# Antibody Fv variants against an RNA polymerase sigma subunit

The starting design was an antibody Fv whose heavy chain (HC) and light chain (LC) sat against a largely helical surface of the target, an RNA polymerase sigma subunit. All structures and effects on binding here were computed, not measured.

Target: MLNKIRKQKIGDKEYSFKMTNRTIRKIDEKYGNYGSVIYGLMEGQQFYTNALRLVSMCCVDKEKVLINKEENTYEEKIKEWDIEELENVITGQQYQEITNLAVELYIDYMGLNKNNEEETKNKEAKKEKN

Starting design: VH: QVQLQESGPGLVKPSETLSLTCTVSGFSAANYGVHWVRQAPGKGLEWLGVITANGRTIYNTPFTSRLTISVDTSKNQFSLKLSSVTAADTAVYYCARTEDMAFAHWGQGTLVTVSS VL: EIVLTQSPDFQSVTPKEKVTITCRASQSIGSYLHWYQQKPDQSPKLLIKHASTLHSGIPSRFSGSGSGTDFTLTINSLEAEDAATYYCQQSLQFLLTFGQGTKLEIK

Backbone model:
């Protein structure tokens, strides 16, 4: 559903994810082309890289970040990762989980395949032998 | 050279299931998504859905209950099944692949007629 | 759903003339718009991608322009072989959608 939150372990810590309008802006700002990230993910071009790019901007958890050391001032910021940071902390199993998560986050955000629950259809399609 | 070719029966009876195969070459079905598009006689193009590179499907809203898209990567083939067909499902059916988000590669299309 | 509306639905044209076809999106789609040509009994053929980029092998008399909601396909000096139906298509988001088509015929 449009308000669905998905959980994913990144390294030793579990985080909450949801694709939002903010995700679109953050991807455009950092990677220059939101459309290319989505289509690479869906069409198989740089699939793993684009999955990391999308998920890195979909976290909804906040963390305190020191913004002025002399004044001991903190700001709450939504957690994001650089791709290299993600690569260094995730396991091979988590990388595979992230590729599936990326696609599900987009499907949830866009409200796609409603009325016939996509998980049920996908399982039935695979069971019937591709 | 990227090539796609649709095949299947040209005639299907109402209420039955339309079943098509898209055989591809010049790329691996394991690595790319493929879209299905149809065109009723004298009408425009209608996007039906896609199976993504990781095997996830996305269907156009009117078809979510009737449409199944699948892939057999060992045969380099995609399949489309549309259940409970009516005369409104008579169309030329295309499979297609994108480059740079645009449909650069199309099959030649196959006409399916739904008729008693 | 992003609706694409083309104008005109039909146009009778004379060879060598400049022809313009428009596509209007129901919401901003940036430059995520593509143009296709379809001749009778043939598959669609990609002409222009991303509003203005000419696809490989397409004659330079075809050009595209626009961004946001308003897009134009231009045929600068029409040739007889350009008689066809033309479609715009958006790729900003799934569900992908096409315009209703614009048919060009030769006078």
């Amino acid at each position: 559903m449009l308000n669905k939150i998905r959980k994913q372990k990144i390294g030793d810590k579990e985080y909450s994810f949801k694709m939002t309008n903010r995700t679109i802006r953050k991807i455009d700002e950092k990677y220059g082309n939101y459309g290319s990230v989505i289509y690479g993910l869906m069409e198989g071009q740089q699939f793993y890289t684009n999955a990391l790019r999308l998920v890195s901007m979909c976290c909804v958890d906040k963390e305190k970040v020191l913004i002025n050391k002399e004044e001991n001032t903190y700001e709450e910021k939504i957690k994001e990762w650089d791709i290299e940071e993600l690569e260094n902390v995730i396991t091979g199993q988590q990388y595979q989980e992230i590729t599936n998560l990326a696609v599900e986050l987009y499907i949830d955000y866009m409200g796609l395949n409603k009325n016939n629950e996509e998980e049920t259809k996908n399982k039935e399609a695979k069971k019937e032998k591709n | 050279q990227v090539q796609l070719q649709e095949s299947g029966p040209g005639l299907v009876k109402p209420s039955e299931t339309l079943s098509l195969t898209c055989t591809v070459s010049g790329f691996s079905a394991a690595n790319y998504g493929v879209h299905w598009v149809r065109q009723a006689p004298g009408k425009g193009l209608e996007w039906l859905g896609v199976i993504t590179a990781n095997g996830r499907t996305i269907y156009n809203t009117p078809f979510t209950s009737r449409l199944t898209i699948s892939v057999d990567t060992s045969k380099n083939q995609f399949s489309l099944k549309l259940s409970s067909v009516t005369a409104a499902d008579t169309a030329v059916y295309y499979c297609a692949r994108t480059e740079d988000m645009a449909f650069a590669h199309w099959g030649q299309g196959t006409l399916v007629t739904v008729s008693s | 759903e992003i609706v694409l509306t083309q104008s005109p639905d039909f146009q009778s044209v004379t060879p060598k003339e400049k022809v313009t076809i428009t596509c209007r999106a129901s919401q901003s789609i940036g430059s995520y718009l593509h143009w296709y040509q379809q001749k009778p009994d043939q598959s669609p053929k990609l002409l222009i991608k991303h509003a203005s980029t000419l696809h490989s092998g397409i004659p330079s008399r075809f050009s595209g322009s626009g961004s946001g909601t308003d897009f134009t396909l231009t045929i600068n000096s029409l040739e007889a072989e350009d008689a066809a139906t033309y479609y715009c298509q958006q790729s900003l988001q799934f569900l992908l959608t096409f315009g209703q088509g614009t048919k060009l015929e030769i006078k």

Numbering is sequential along each chain. Loops from both antibody chains gathered around target Tyr39, Met42 and Glu43, while CDR-H2 and CDR-L3 also reached the stretch from target Val103 to Asn113.

## 1. HC Thr52→Trp and Tyr59→Glu

HC Thr52 rested on target Met42, and HC Tyr59 touched target Lys121 while its backbone bonded to Asn113. Owing to these substitutions, the modelled complex weakened greatly. No reliable pose emerged. Tryptophan may have crowded target Met42, but the glutamate could also have been responsible.

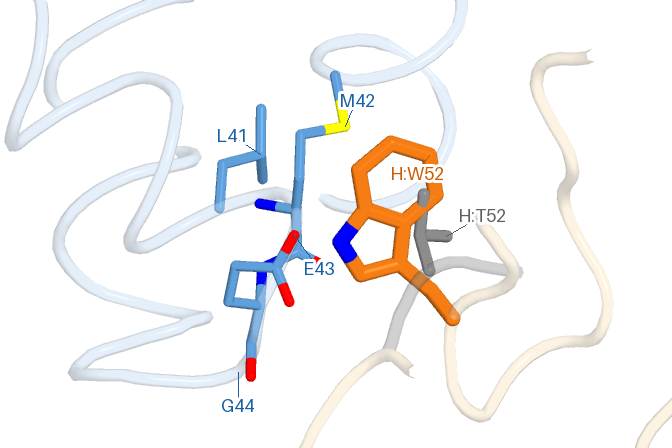
HC Thr52→Trp overlaid on the starting pose, with the old side chain gray, the new one orange and target residues, including Met42 and Glu43, blue. Each close-up shows one of several predicted models, with close polar atoms joined by dashes; the text goes by what most predictions agree on, which may be fewer bonds.

## 2. HC Gly33→Tyr and Ile58→Asn

HC Gly33 grazed target Met42 and Glu43, and HC Ile58 lay against target Ile107 and Leu112. On this prediction, the pair would make binding much weaker. The pose was uncertain, leaving both a bulky ring in a tight space and an amide on a hydrophobic patch as possible causes.

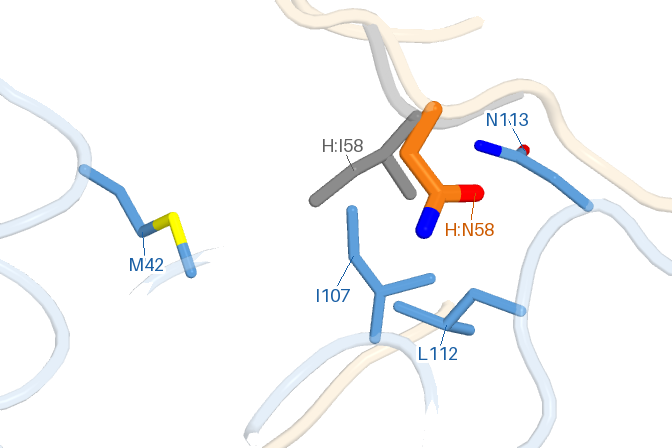
HC Ile58→Asn overlaid on the starting pose, near target Ile107 and Leu112.

## 3. LC Ser91→Ala

LC Ser91 touched target Tyr39 and hydrogen-bonded to it through the backbone. The substitution was about neutral for predicted affinity and was not kept. Alanine lost the packing but retained the bond, suggesting that the hydroxyl contributed little.

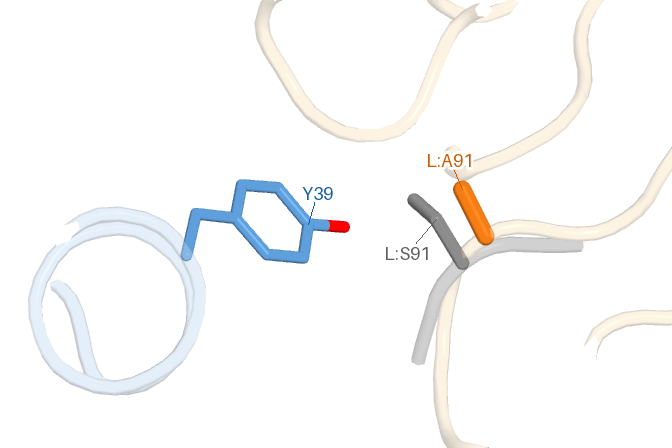
LC Ser91→Ala beside target Tyr39.

## 4. HC Tyr32→Asp

HC Tyr32 only brushed target Glu43. With aspartate there, the modelled complex held about as before, and the start remained the running best. The new contact was equally marginal, which probably explained the tolerance, although HC Ala53 lost its backbone bond to target Met42.

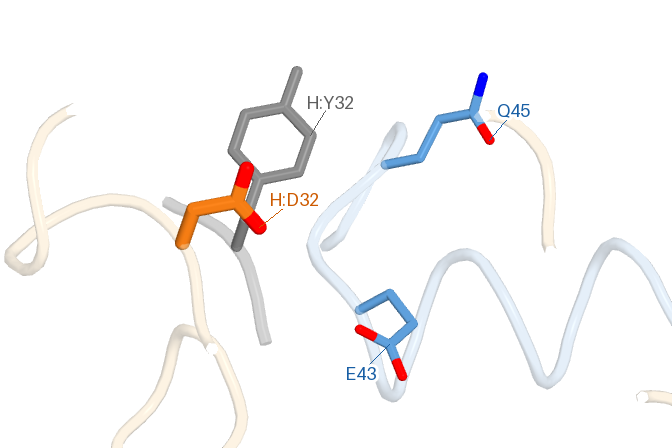
HC Tyr32→Asp near target Glu43 and Gln45.

## 5. HC Gly33→Ala and Ala53→Gly

HC Gly33 lay just within reach of target Met42 and Glu43, and HC Ala53 bonded backbone to backbone with that methionine. On this prediction, the pair would make binding stronger, and the variant became the running best.

HC Ala33 packed against target Glu43, and HC Gly53 kept the backbone bond. The pose shifted, giving target Tyr39 hydrogen bonds with HC Thr98 and Asp100 but less LC packing. The added methyl may have filled a small gap, though neither substitution was tested alone.

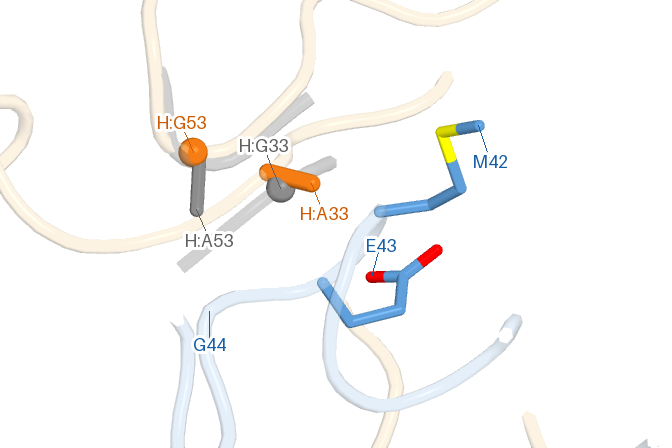
HC Gly33→Ala and Ala53→Gly with target Met42, Glu43 and Gly44.

## 6. HC Thr98→Val and Met101→Ile

In CDR-H3, Thr98 hydrogen-bonded to target Tyr39 and Glu43, and HC Met101 lay along target Ser36 and Tyr39. The substitutions sharply reduced predicted affinity and were dropped. No trustworthy pose was available to explain this. Branched isoleucine may have fitted poorly where flexible methionine had been, but valine's share was unknown.

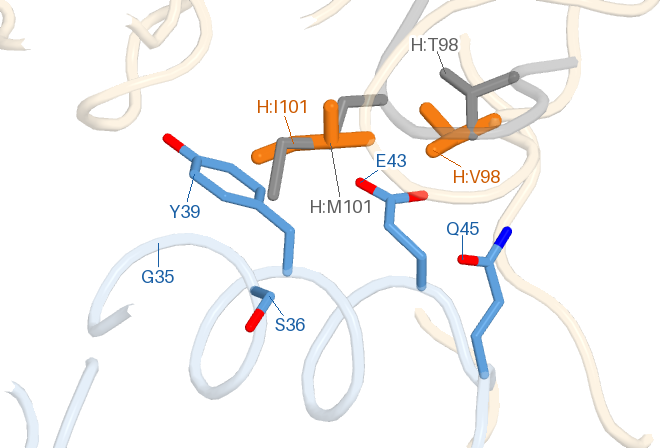
HC Thr98→Val and Met101→Ile with target Ser36, Tyr39 and Glu43.

## 7. HC Thr98→Ile and LC Phe94→Tyr

HC Thr98 bonded to target Tyr39 and Glu43, while LC Phe94 sat against target Met42 and Tyr106. Owing to the two substitutions, the modelled complex strengthened, and both were carried forward.

HC Ile98 replaced threonine's hydrogen bonds with packing against the same residues. LC Tyr94 kept the ring's contacts, added target Tyr39 and hydrogen-bonded to Glu43. The pair may have been complementary, with isoleucine filling space and tyrosine giving the carboxylate a replacement partner.

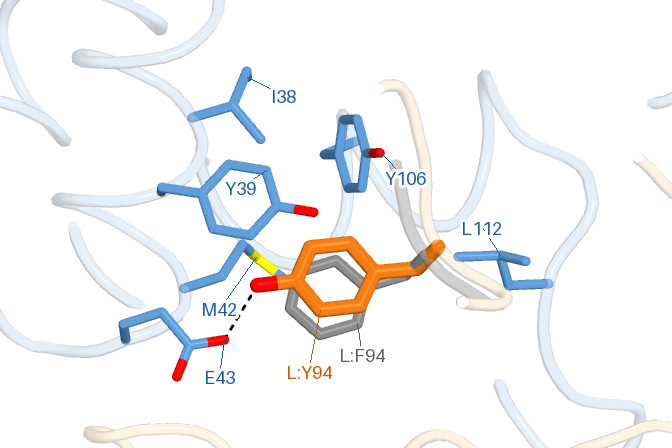
LC Phe94→Tyr among target Tyr39, Met42, Glu43 and Tyr106.

## 8. HC Asn54→Gly

HC Asn54 touched target Phe47 and Val103 and hydrogen-bonded to Asn100. On this prediction, glycine would make binding weaker, so asparagine stayed. Glycine made no lasting contact, and neighbouring HC Gly53 lost its bond to target Met42. Removing the amide probably cost direct contacts and loosened the loop.

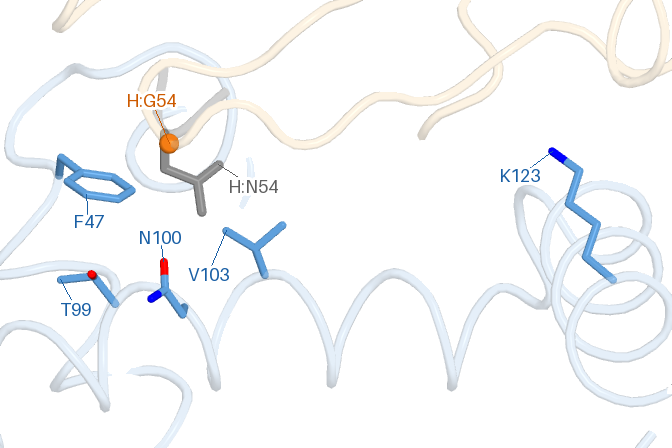
HC Asn54→Gly near target Phe47, Asn100 and Val103.

## 9. HC Arg56→Trp and Met101→Gly

HC Arg56 lay across target Val103, Glu104 and Ile107, forming a salt bridge with the glutamate. HC Met101 covered target Gly35 and Tyr39. The substitutions reduced predicted affinity and were set aside. Tryptophan lost the salt bridge and target Ile107, while glycine offered only a backbone bond to target Tyr39. Either loss could have mattered.

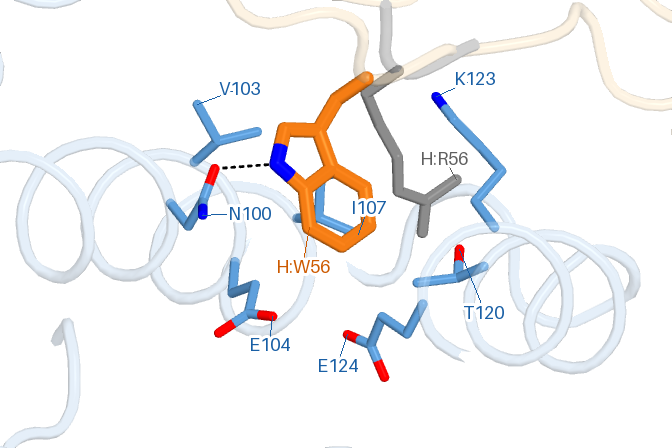
HC Arg56→Trp with target Val103, Glu104 and Ile107.

## 10. LC Ser91→Ala and Leu95→Pro

In CDR-L3, Ser91 met target Tyr39, and LC Leu95 met target Leu112. Owing to this pair, the modelled complex weakened, and the running best stood. Alanine kept its backbone bond, proline made no stable contact, and LC Tyr94 traded target Tyr39 for Leu112. Proline was the likelier cause, since alanine alone had been tolerated.

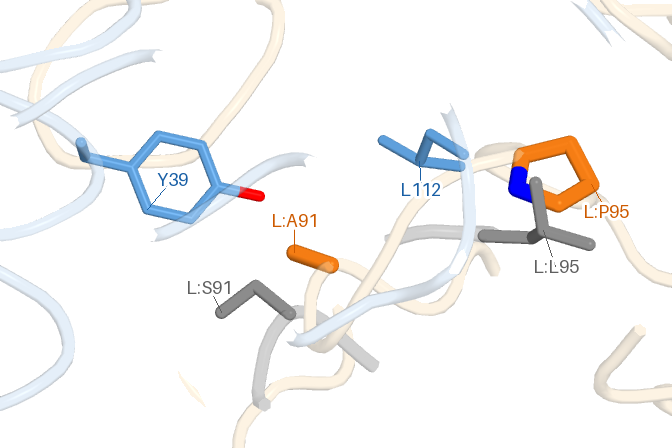
LC Ser91→Ala and Leu95→Pro with target Tyr39 and Leu112.

## 11. HC Ala33→Lys

HC Ala33 held target Glu43 through packing and a backbone hydrogen bond. On this prediction, lysine would make binding weaker, so alanine was retained. Despite its opposite charge, lysine scarcely reached the glutamate. The pose moved, and HC Thr52 and Gly53 lost contacts with target Met42, suggesting too little room for a long side chain.

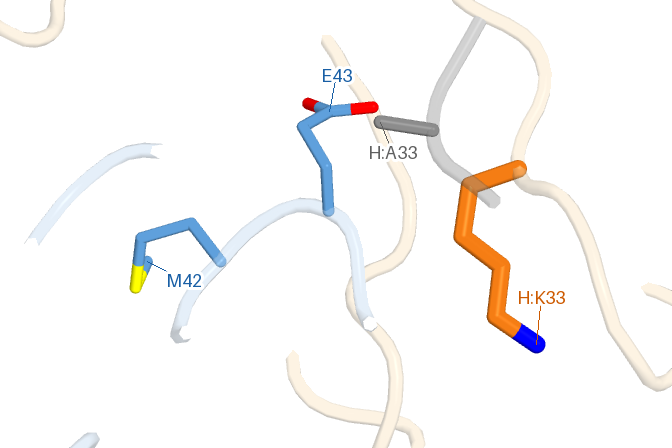
HC Ala33→Lys beside target Met42 and Glu43.

## 12. HC His35→Gln

HC His35 both pressed against target Glu43 and hydrogen-bonded to it. The substitution reduced predicted affinity and was not kept. Glutamine preserved the bond but not the packing, so the rigid ring probably mattered in its own right.

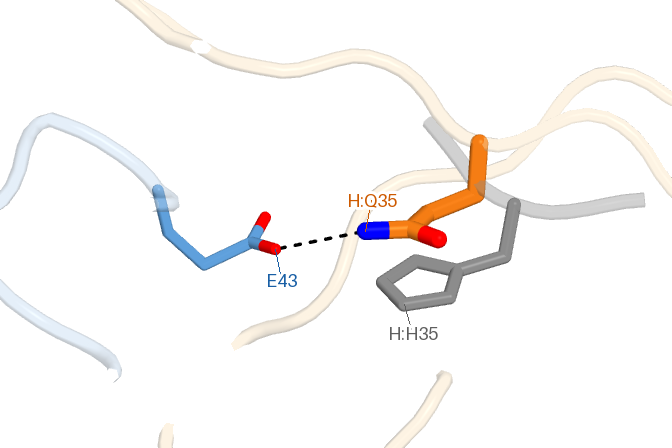
HC His35→Gln beside target Glu43.

## 13. LC Ser91→Ala

LC Ser91 still had its packing and backbone bond with target Tyr39. Owing to alanine, the modelled complex strengthened, giving a new running best. Only the backbone bond remained, just as in step 3, so the contacts did not explain the different outcome. The substitutions adopted since then may have changed what fitted here.

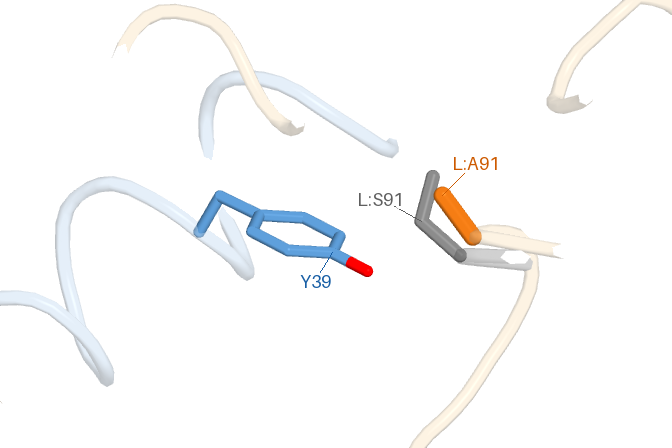
LC Ser91→Ala with target Tyr39.

## 14. HC Gly53→Ala and LC Leu96→Met

HC Gly53 bonded to the backbone of target Met42, and LC Leu96 now only skimmed target Tyr39. The substitutions enhanced predicted affinity, and both were kept.

The restored alanine held the bond and reached target Phe47, methionine settled against target Tyr39, and LC Tyr94 gained target Ile38. Fuller hydrophobic packing was a plausible reason, though the credit could not be divided.

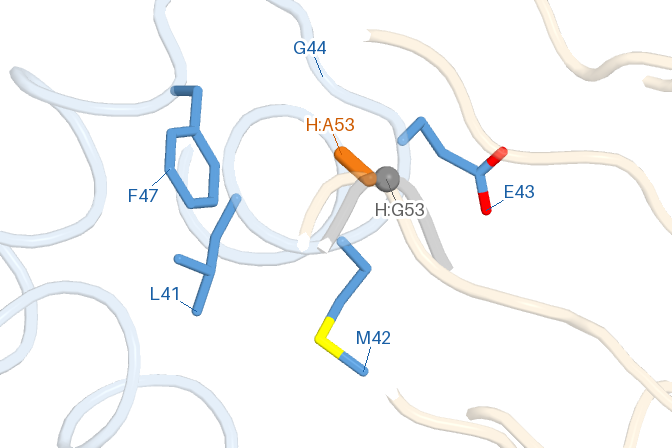
HC Gly53→Ala near target Met42 and Phe47.

## The best design and what the target favored

Step 14 gave the best design overall: VH: QVQLQESGPGLVKPSETLSLTCTVSGFSAANYAVHWVRQAPGKGLEWLGVITANGRTIYNTPFTSRLTISVDTSKNQFSLKLSSVTAADTAVYYCARIEDMAFAHWGQGTLVTVSS VL: EIVLTQSPDFQSVTPKEKVTITCRASQSIGSYLHWYQQKPDQSPKLLIKHASTLHSGIPSRFSGSGSGTDFTLTINSLEAEDAATYYCQQALQYLMTFGQGTKLEIK

It carried HC Gly33→Ala and Thr98→Ile with LC Ser91→Ala, Phe94→Tyr and Leu96→Met. Its interface was modelled with confidence, and its predicted binding was far better than that of the start.

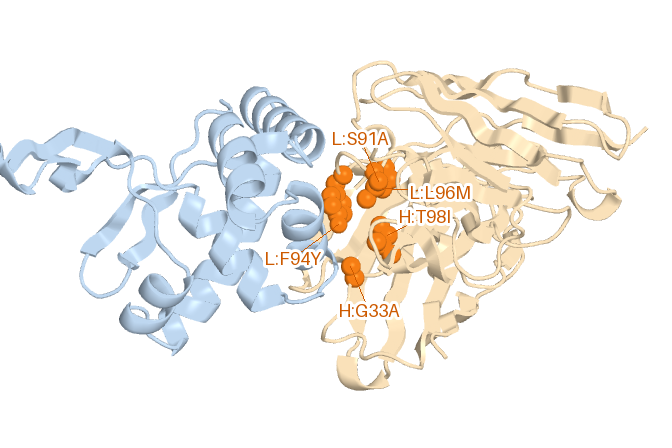
The final complex, with the target pale blue, the binder pale orange and side chains that differ from the start as orange spheres.

The predictions favored enclosing target Tyr39, Met42 and Glu43. Around the tyrosine, that meant nonpolar side chains: HC Ile98 and Met101, and LC Ala91 and Met96. Around the glutamate, it meant hydrogen-bonding rings at HC His35 and LC Tyr94, with a small alanine at HC 33. Compact HC Thr52 and Ala53 suited the methionine.

Further out, the favored designs kept HC Asn54 by target Asn100, positively charged HC Arg56 on target Glu104, and hydrophobic HC Ile58 and LC Leu95 against target Leu112.

Single substitutions argued against lysine at HC 33, glutamine at HC 35 and glycine at HC 54. Less certainly, because they came in pairs, the predictions also disfavored large aromatics at HC 33, 52 or 56, a polar residue at HC 58, replacing HC Met101, and proline at LC 95.